Our target was uracil-DNA glycosylase from Gammaproteobacteria: MELKDFITDPSWQSRLEHYWPSAEAQRLAAFLAQEIAQKQTILPAQADWFRALNLTPYEQVKVVIVGQDPYPTPGHAHGLSFSVDASVSPLPKSLKNIFQELNDDIGQCPINGDLSGWASQGVLLLNRVLTLRANQSNSHQGQGWETLTEQIIDQLNDHHHKLVFILWGKPAQQLQRLIEPRHLCLCSAHPSPLSAYRGFWGSKPFSQANDWLASQGLTAINWA

The starting binder was a nanobody of 123 residues: QLQLQESGPGLVKPSETLSLTCTVSGGSVGSRRSYWGWIRQPPGKGLEWIGHIYGGRFTKYNPSLENRVTISVDTSKNQFSLKLSSVTAADTAVYYCARLTYKRGSGLGIAVRGQGTLVTVSS

A model of the two together, with the target as the first chain:
Amino acid sequence: MELKDFITDPSWQSRLEHYWPSAEAQRLAAFLAQEIAQKQTILPAQADWFRALNLTPYEQVKVVIVGQDPYPTPGHAHGLSFSVDASVSPLPKSLKNIFQELNDDIGQCPINGDLSGWASQGVLLLNRVLTLRANQSNSHQGQGWETLTEQIIDQLNDHHHKLVFILWGKPAQQLQRLIEPRHLCLCSAHPSPLSAYRGFWGSKPFSQANDWLASQGLTAINWA
Amino acid sequence: QLQLQESGPGLVKPSETLSLTCTVSGGSVGSRRSYWGWIRQPPGKGLEWIGHIYGGRFTKYNPSLENRVTISVDTSKNQFSLKLSSVTAADTAVYYCARLTYKRGSGLGIAVRGQGTLVTVSS
Repeated sequence: MELKDFITDPSWQSRLEHYWPSAEAQRLAAFLAQEIAQKQTILPAQADWFRALNLTPYEQVKVVIVGQDPYPTPGHAHGLSFSVDASVSPLPKSLKNIFQELNDDIGQCPINGDLSGWASQGVLLLNRVLTLRANQSNSHQGQGWETLTEQIIDQLNDHHHKLVFILWGKPAQQLQRLIEPRHLCLCSAHPSPLSAYRGFWGSKPFSQANDWLASQGLTAINWA
Repeated sequence: QLQLQESGPGLVKPSETLSLTCTVSGGSVGSRRSYWGWIRQPPGKGLEWIGHIYGGRFTKYNPSLENRVTISVDTSKNQFSLKLSSVTAADTAVYYCARLTYKRGSGLGIAVRGQGTLVTVSS
């Protein structure tokens, strides 16, 4: 299969051209083809695998929020980290915690779980691993998505603006080795109920991201 | 003022391995977002791309040569190298190392090139 064809945004097509000829790209494509041939239920839908890149062109990126992998519950994941369709209720537990911290931080939050409004403002909502098997968290971990998503992060180092990287939990924080010092890294515990008590609460990443953008004369993100 | 200098034997026997080193000055071969490549020009012919390495890890080789080519980087010496195994007289050429620039729609082009070194394959 030709994974690169699912990226429709020209700026990201250009930034990732070096990756697709590689053995790493071929191995990832072969793994996913095998999963499809085995009739595995892969989430999100294939059209949504690169939705983060397609909704947030390279030059528009201001903030990057890194997730681990898609929600495993069918009907939840739609290609943006932590985001669910507006019709999903109740919210996934991590997203509920994100909105609680957002409300404590800024005093408002979105009315539903669809974060495409953040993406349209320059928030790249990128999972480290872009697929999984339904109901099986981490089932596609270590299969090659990480090489591609590391290349996405590394390409952002050349951005003409000083970006914000929000890195929740240790797996996302390993990406700091790729991020040049001119960019801001906001690190805290993951918003999962299992880890949020370890420093997610009170971390205030949303106001800090906006303060950073304002210091450069950039339009702040409307997080509501 | 990026400068590239090829070094290695000018004469290689058939069936042996051609081995060349490119020493980079005025820049870093270890830059994560840079292309370093090898090209050659056989006598009386045009330039032929051999292959390249991007970011010290992502290689791509000319399909006609790929079973015989290895390109690698040594960041401690600020060098990158070419090994072409099982050479024949058809591999006689002027070999150039180069910093390459990827242009969407037209592929890789030469940004900076070394002076070139003639390698003759002969018994």

The site lay mostly on helices, where the target's H18, P21, S22 and Q151 adjoined an acidic patch formed by D154, D158 and E180. The nanobody met that patch with CDR1, the area around H18 with CDR2, and the target's E17 with CDR3. Its residues are numbered sequentially, without an antibody scheme. Nothing was measured in a laboratory: every structure and outcome was a computed prediction. Each candidate was built on the best design so far, the incumbent, and compared with it.

The first candidate paired K60→F in CDR2 with R104→H in CDR3. K60 had rested against the target's P21, while R104 had no consistent partner. For this variant, predicted affinity declined. The binder could not be placed reliably on the target, and we could not tell which substitution was responsible.

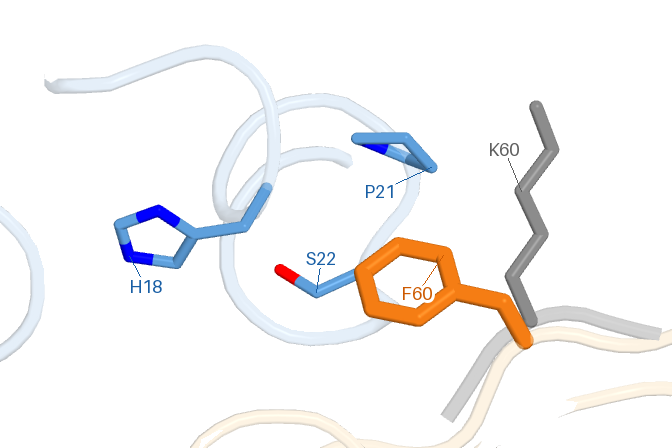
K60→F is laid onto the earlier pose, with the old side chain gray, the new one orange, and the target's H18, P21 and S22 blue. The close-ups each come from a single predicted structure, whose polar contacts are dashed; the description keeps to bonds found in a majority of the models.

Next came G55→S, at a CDR2 glycine with no lasting hold on the target. Were the binder to take this on, the prediction said, it would lose binding strength. No dependable pose emerged. Glycine permits backbone angles that other residues resist, so serine may have strained the loop in this setting.

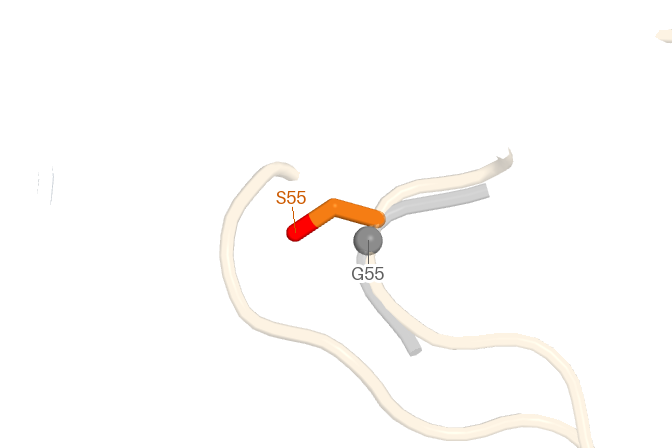
G55→S is shown, with no target residue near enough to draw.

Y35→P replaced a CDR1 tyrosine that only grazed the target's H18. Given this substitution, predicted binding dropped, and the binder's placement was uncertain. So light a contact hardly explained the loss. Proline lacks a backbone amide hydrogen and restricts the chain, so it may have disturbed the nanobody's own structure.

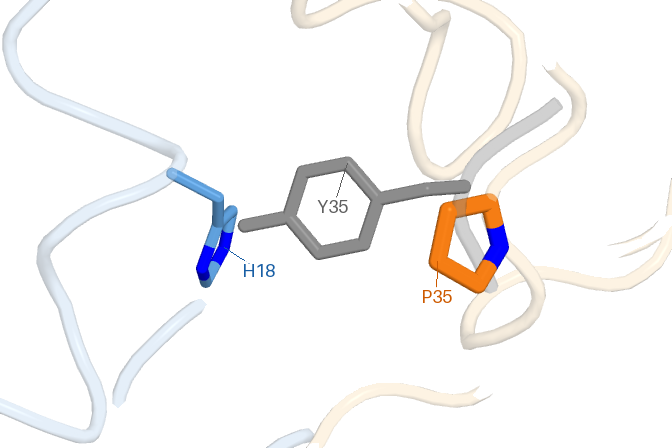
Y35→P appears beside the target's H18.

Another candidate combined R33→N and Y102→P. In CDR1, R33 had formed salt bridges with the target's D154, D158 and E180 and a hydrogen bond to the D154 backbone. In CDR3, Y102 had leaned on the target's E17 and hydrogen bonded to it. This variant's computed binding was weaker than the incumbent's, with no trustworthy pose. A short, neutral asparagine cannot form salt bridges, although the proline could also have done the damage.

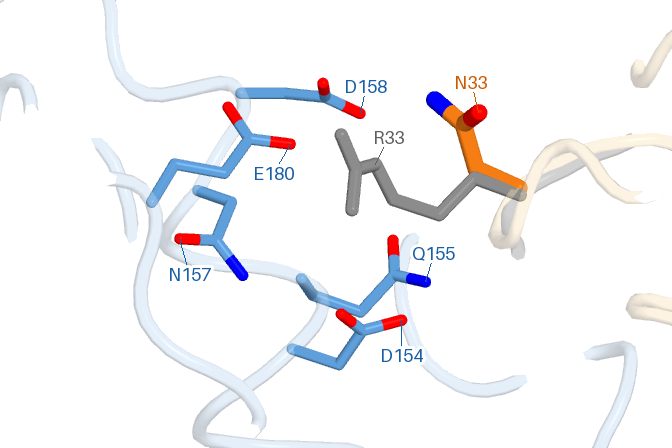
R33→N is laid onto the earlier pose near the target's D154, D158 and E180.

T101→I altered a CDR3 residue that made no regular contact with the target. For this variant, predicted affinity held about steady, and the incumbent stayed. The pose was unresolved, but the result fitted a position contributing little directly to the interface.

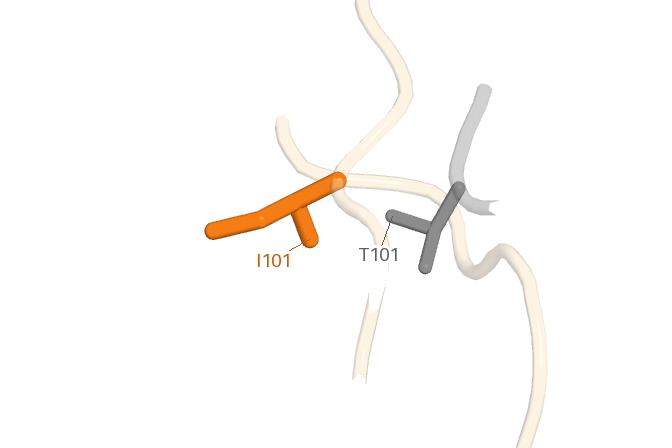
T101→I is shown without any target residue in drawing range.

With Y54→Q we returned to CDR2, where the tyrosine lay against the target's H18 and hydrogen bonded to its Q155. Adopting glutamine was predicted to bring a loss of binding. There was no reliable pose to inspect, but glutamine can still form hydrogen bonds, which suggested that the missing ring mattered.

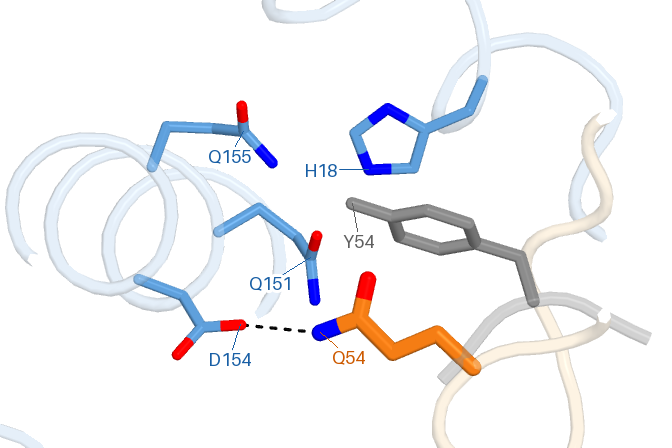
Y54→Q is seen with the target's H18, Q151, D154 and Q155.

Y54→L changed that same partner of the target's H18 and Q155, alongside R104→K at a position with no stable contact. With these substitutions, modelled binding fell, and the pose was again doubtful. Leucine is hydrophobic but offers neither a flat ring nor a hydroxyl. That was a plausible cause, though its effect was not separated from the lysine's.

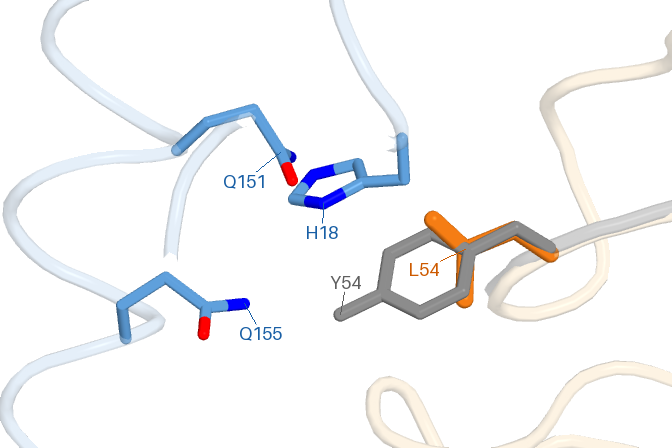
Y54→L is laid onto the earlier pose beside the target's H18, Q151 and Q155.

Y102→K replaced the CDR3 tyrosine that touched and hydrogen bonded to the target's E17. Here predicted binding was stronger than the incumbent's, and K102 was carried forward. The lysine formed a salt bridge with E17 and hydrogen bonded to the side chain and backbone of the target's S14. A flexible, positively charged side chain probably suited this acidic, polar spot better than a neutral ring.

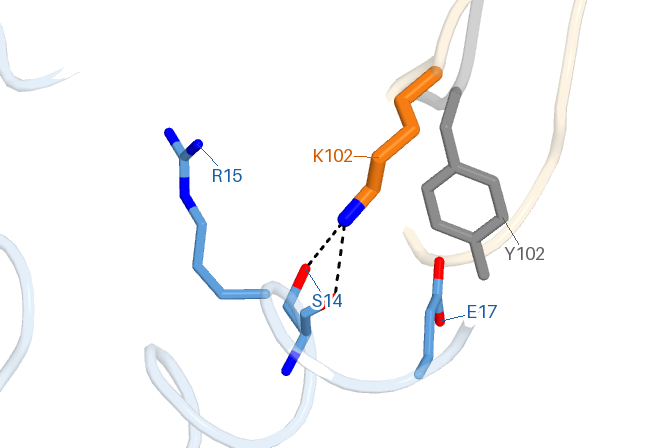
Y102→K is shown with the old binder laid onto the new pose, near the target's S14, R15 and E17.

The following candidate carried R32→K and Y54→V. In CDR1, R32 had formed a salt bridge with the target's D154 and a hydrogen bond to its L178 backbone, while Y54 still met the target's H18 and Q155. For this variant, predicted affinity declined sharply, and no convincing pose was found. Lysine lacks arginine's broad hydrogen-bonding head, and valine lacks tyrosine's reach, so either or both could have hurt.

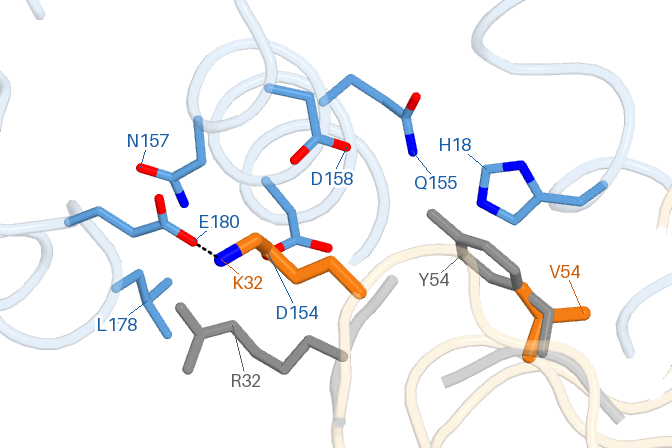
R32→K and Y54→V appear with target residues including H18, D154, Q155 and L178.

F58→L and K60→Y came together in CDR2. F58 had nestled among the target's H18, Y19, S22, T147 and Q151, while K60 now merely brushed its P21. Taking on both was predicted to bring a large improvement in binding, and this candidate became the incumbent. L58 sat against the target's Y19, S22 and Q151, and Y60 covered its P21 and S22 while hydrogen bonding to the H18 backbone.

The pose also shifted. The binder's R32 and R57 gained salt bridges to the target's E180 and E150, respectively, and the binder's T59 made a backbone-to-backbone hydrogen bond with the target's A23. Meanwhile the binder's R33 lost its bridge to E180 and its close packing against the target's aspartates. Perhaps the smaller leucine let the loop settle while tyrosine gave the target's proline an aromatic face, but the credit belonged to the pair.

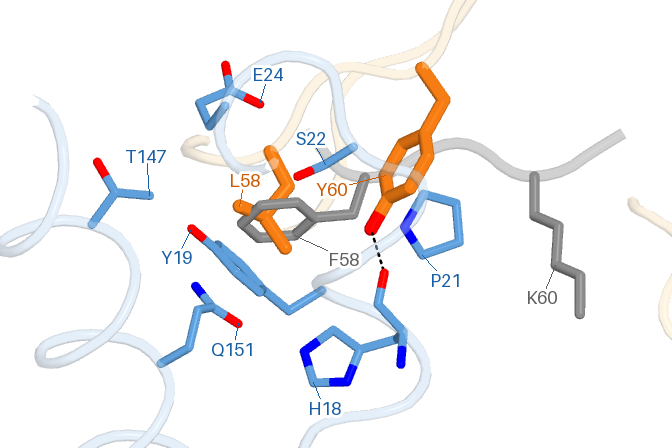
F58→L and K60→Y are shown among target residues including H18, Y19, P21, S22 and Q151.

R32→G removed the side chain that now lay against the target's D154 and formed salt bridges with both D154 and E180. Given glycine, predicted binding dropped. Only a glancing contact with D154 remained, so lost charge pairing was the likely reason.

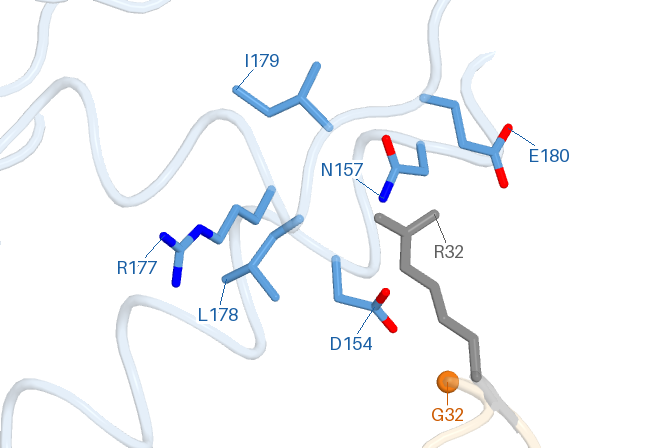
R32→G is shown near target residues including D154, L178 and E180.

R32→V, at that same partner of the target's D154 and E180, was then joined by L58→Y, where leucine touched the target's Y19, S22 and Q151. This variant's computed binding was far weaker than the incumbent's, and its placement was unreliable. Valine could not pair with the acids, and tyrosine may have crowded the leucine's niche, but their shares of the loss were unknown.

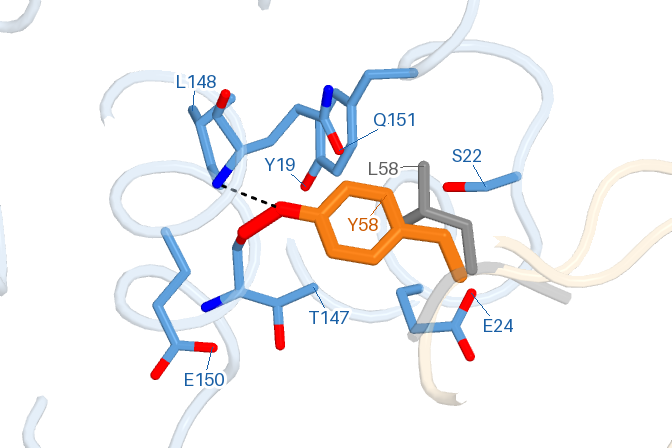
L58→Y is shown among target residues including Y19, S22, E24 and Q151.

G55→S and G56→A in CDR2 were combined with T101→I in CDR3. None of the old residues had consistently touched the target. For this variant, predicted affinity improved, and all three substitutions were kept. The new residues made no steady contacts either, so contacts did not explain the gain. On the starting design, G55→S alone had been unfavorable and T101→I about neutral, while G56→A was never tried alone. An effect on loop shape that depended on the surrounding sequence was one possibility.

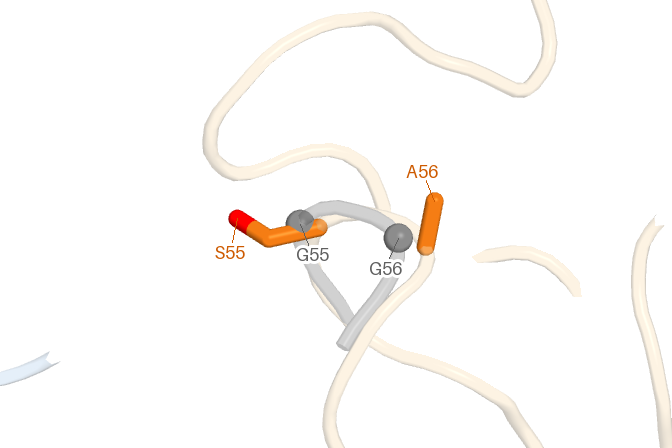
G55→S and G56→A are shown, with no target residue close enough to include.

R33→Y was paired with T59→Q. R33 had held salt bridges to the target's D154 and D158 and a hydrogen bond to the D154 backbone. T59 had hydrogen bonded through its backbone to the target's A23 and E24, and through its side chain to E24. Were the binder to adopt both, the expected result was a large loss of binding. Y33 offered only a hydrogen bond to D158. Q59 kept the backbone bonds, but its side chain simply rested against E24. The lost charge and the lost threonine hydroxyl could each have contributed.

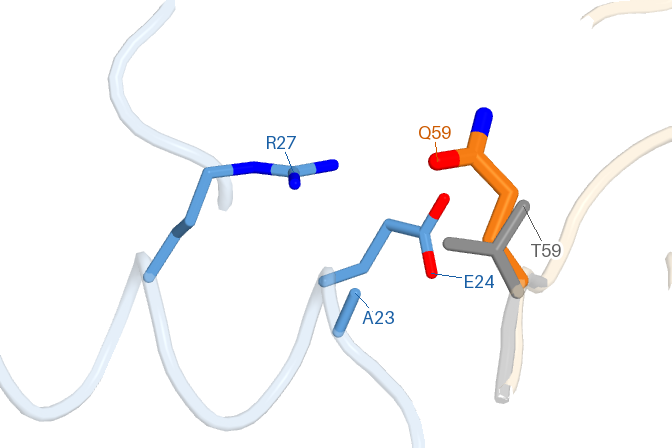
T59→Q appears beside the target's A23, E24 and R27.

The best design therefore carried G55→S, G56→A, F58→L, K60→Y, T101→I and Y102→K. It was predicted to bind far better than the starting nanobody, with a confidently modelled interface.

Its sequence was: QLQLQESGPGLVKPSETLSLTCTVSGGSVGSRRSYWGWIRQPPGKGLEWIGHIYSARLTYYNPSLENRVTISVDTSKNQFSLKLSSVTAADTAVYYCARLIKKRGSGLGIAVRGQGTLVTVSS

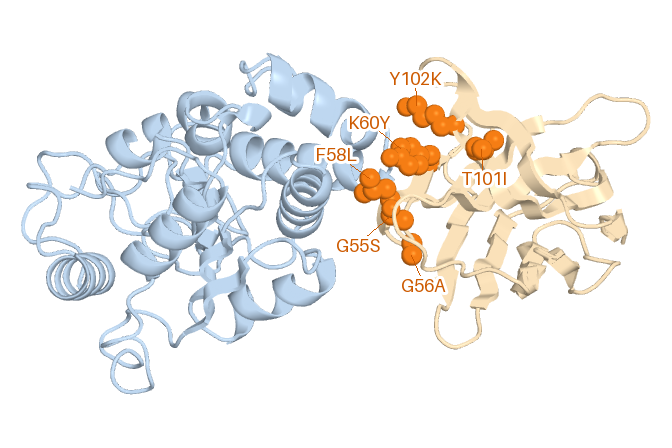
The whole final complex shows the target in pale blue and the binder in pale orange, with side chains that differ from the start as orange spheres.

So what did this target want from a binder? The predictions favored arginines at binder positions 32 and 33, facing the acidic patch of D154, D158 and E180, and the final pose also paired the binder's R57 with the target's E150. In CDR2 they favored tyrosine at 54 against the target's H18, and leucine at 58 together with tyrosine at 60, covering the target's Y19, P21, S22 and Q151. Threonine at 59 supplied hydrogen bonds to the target's A23 and E24, with the binder's Y61 also resting on A23. Lysine at 102 helped when introduced, although its salt bridge to the target's E17 was not among the final contacts. Binder positions 55, 56 and 101 helped as a group, apparently indirectly.

The predictions went against candidates that gave up either CDR1 arginine, replaced the ring at 54, or put proline at 35 or 102. Several of those changes were tested only alongside others, so the clearest warnings were against stripping the side chain from R32, trading Y54 for glutamine, and placing proline at 35.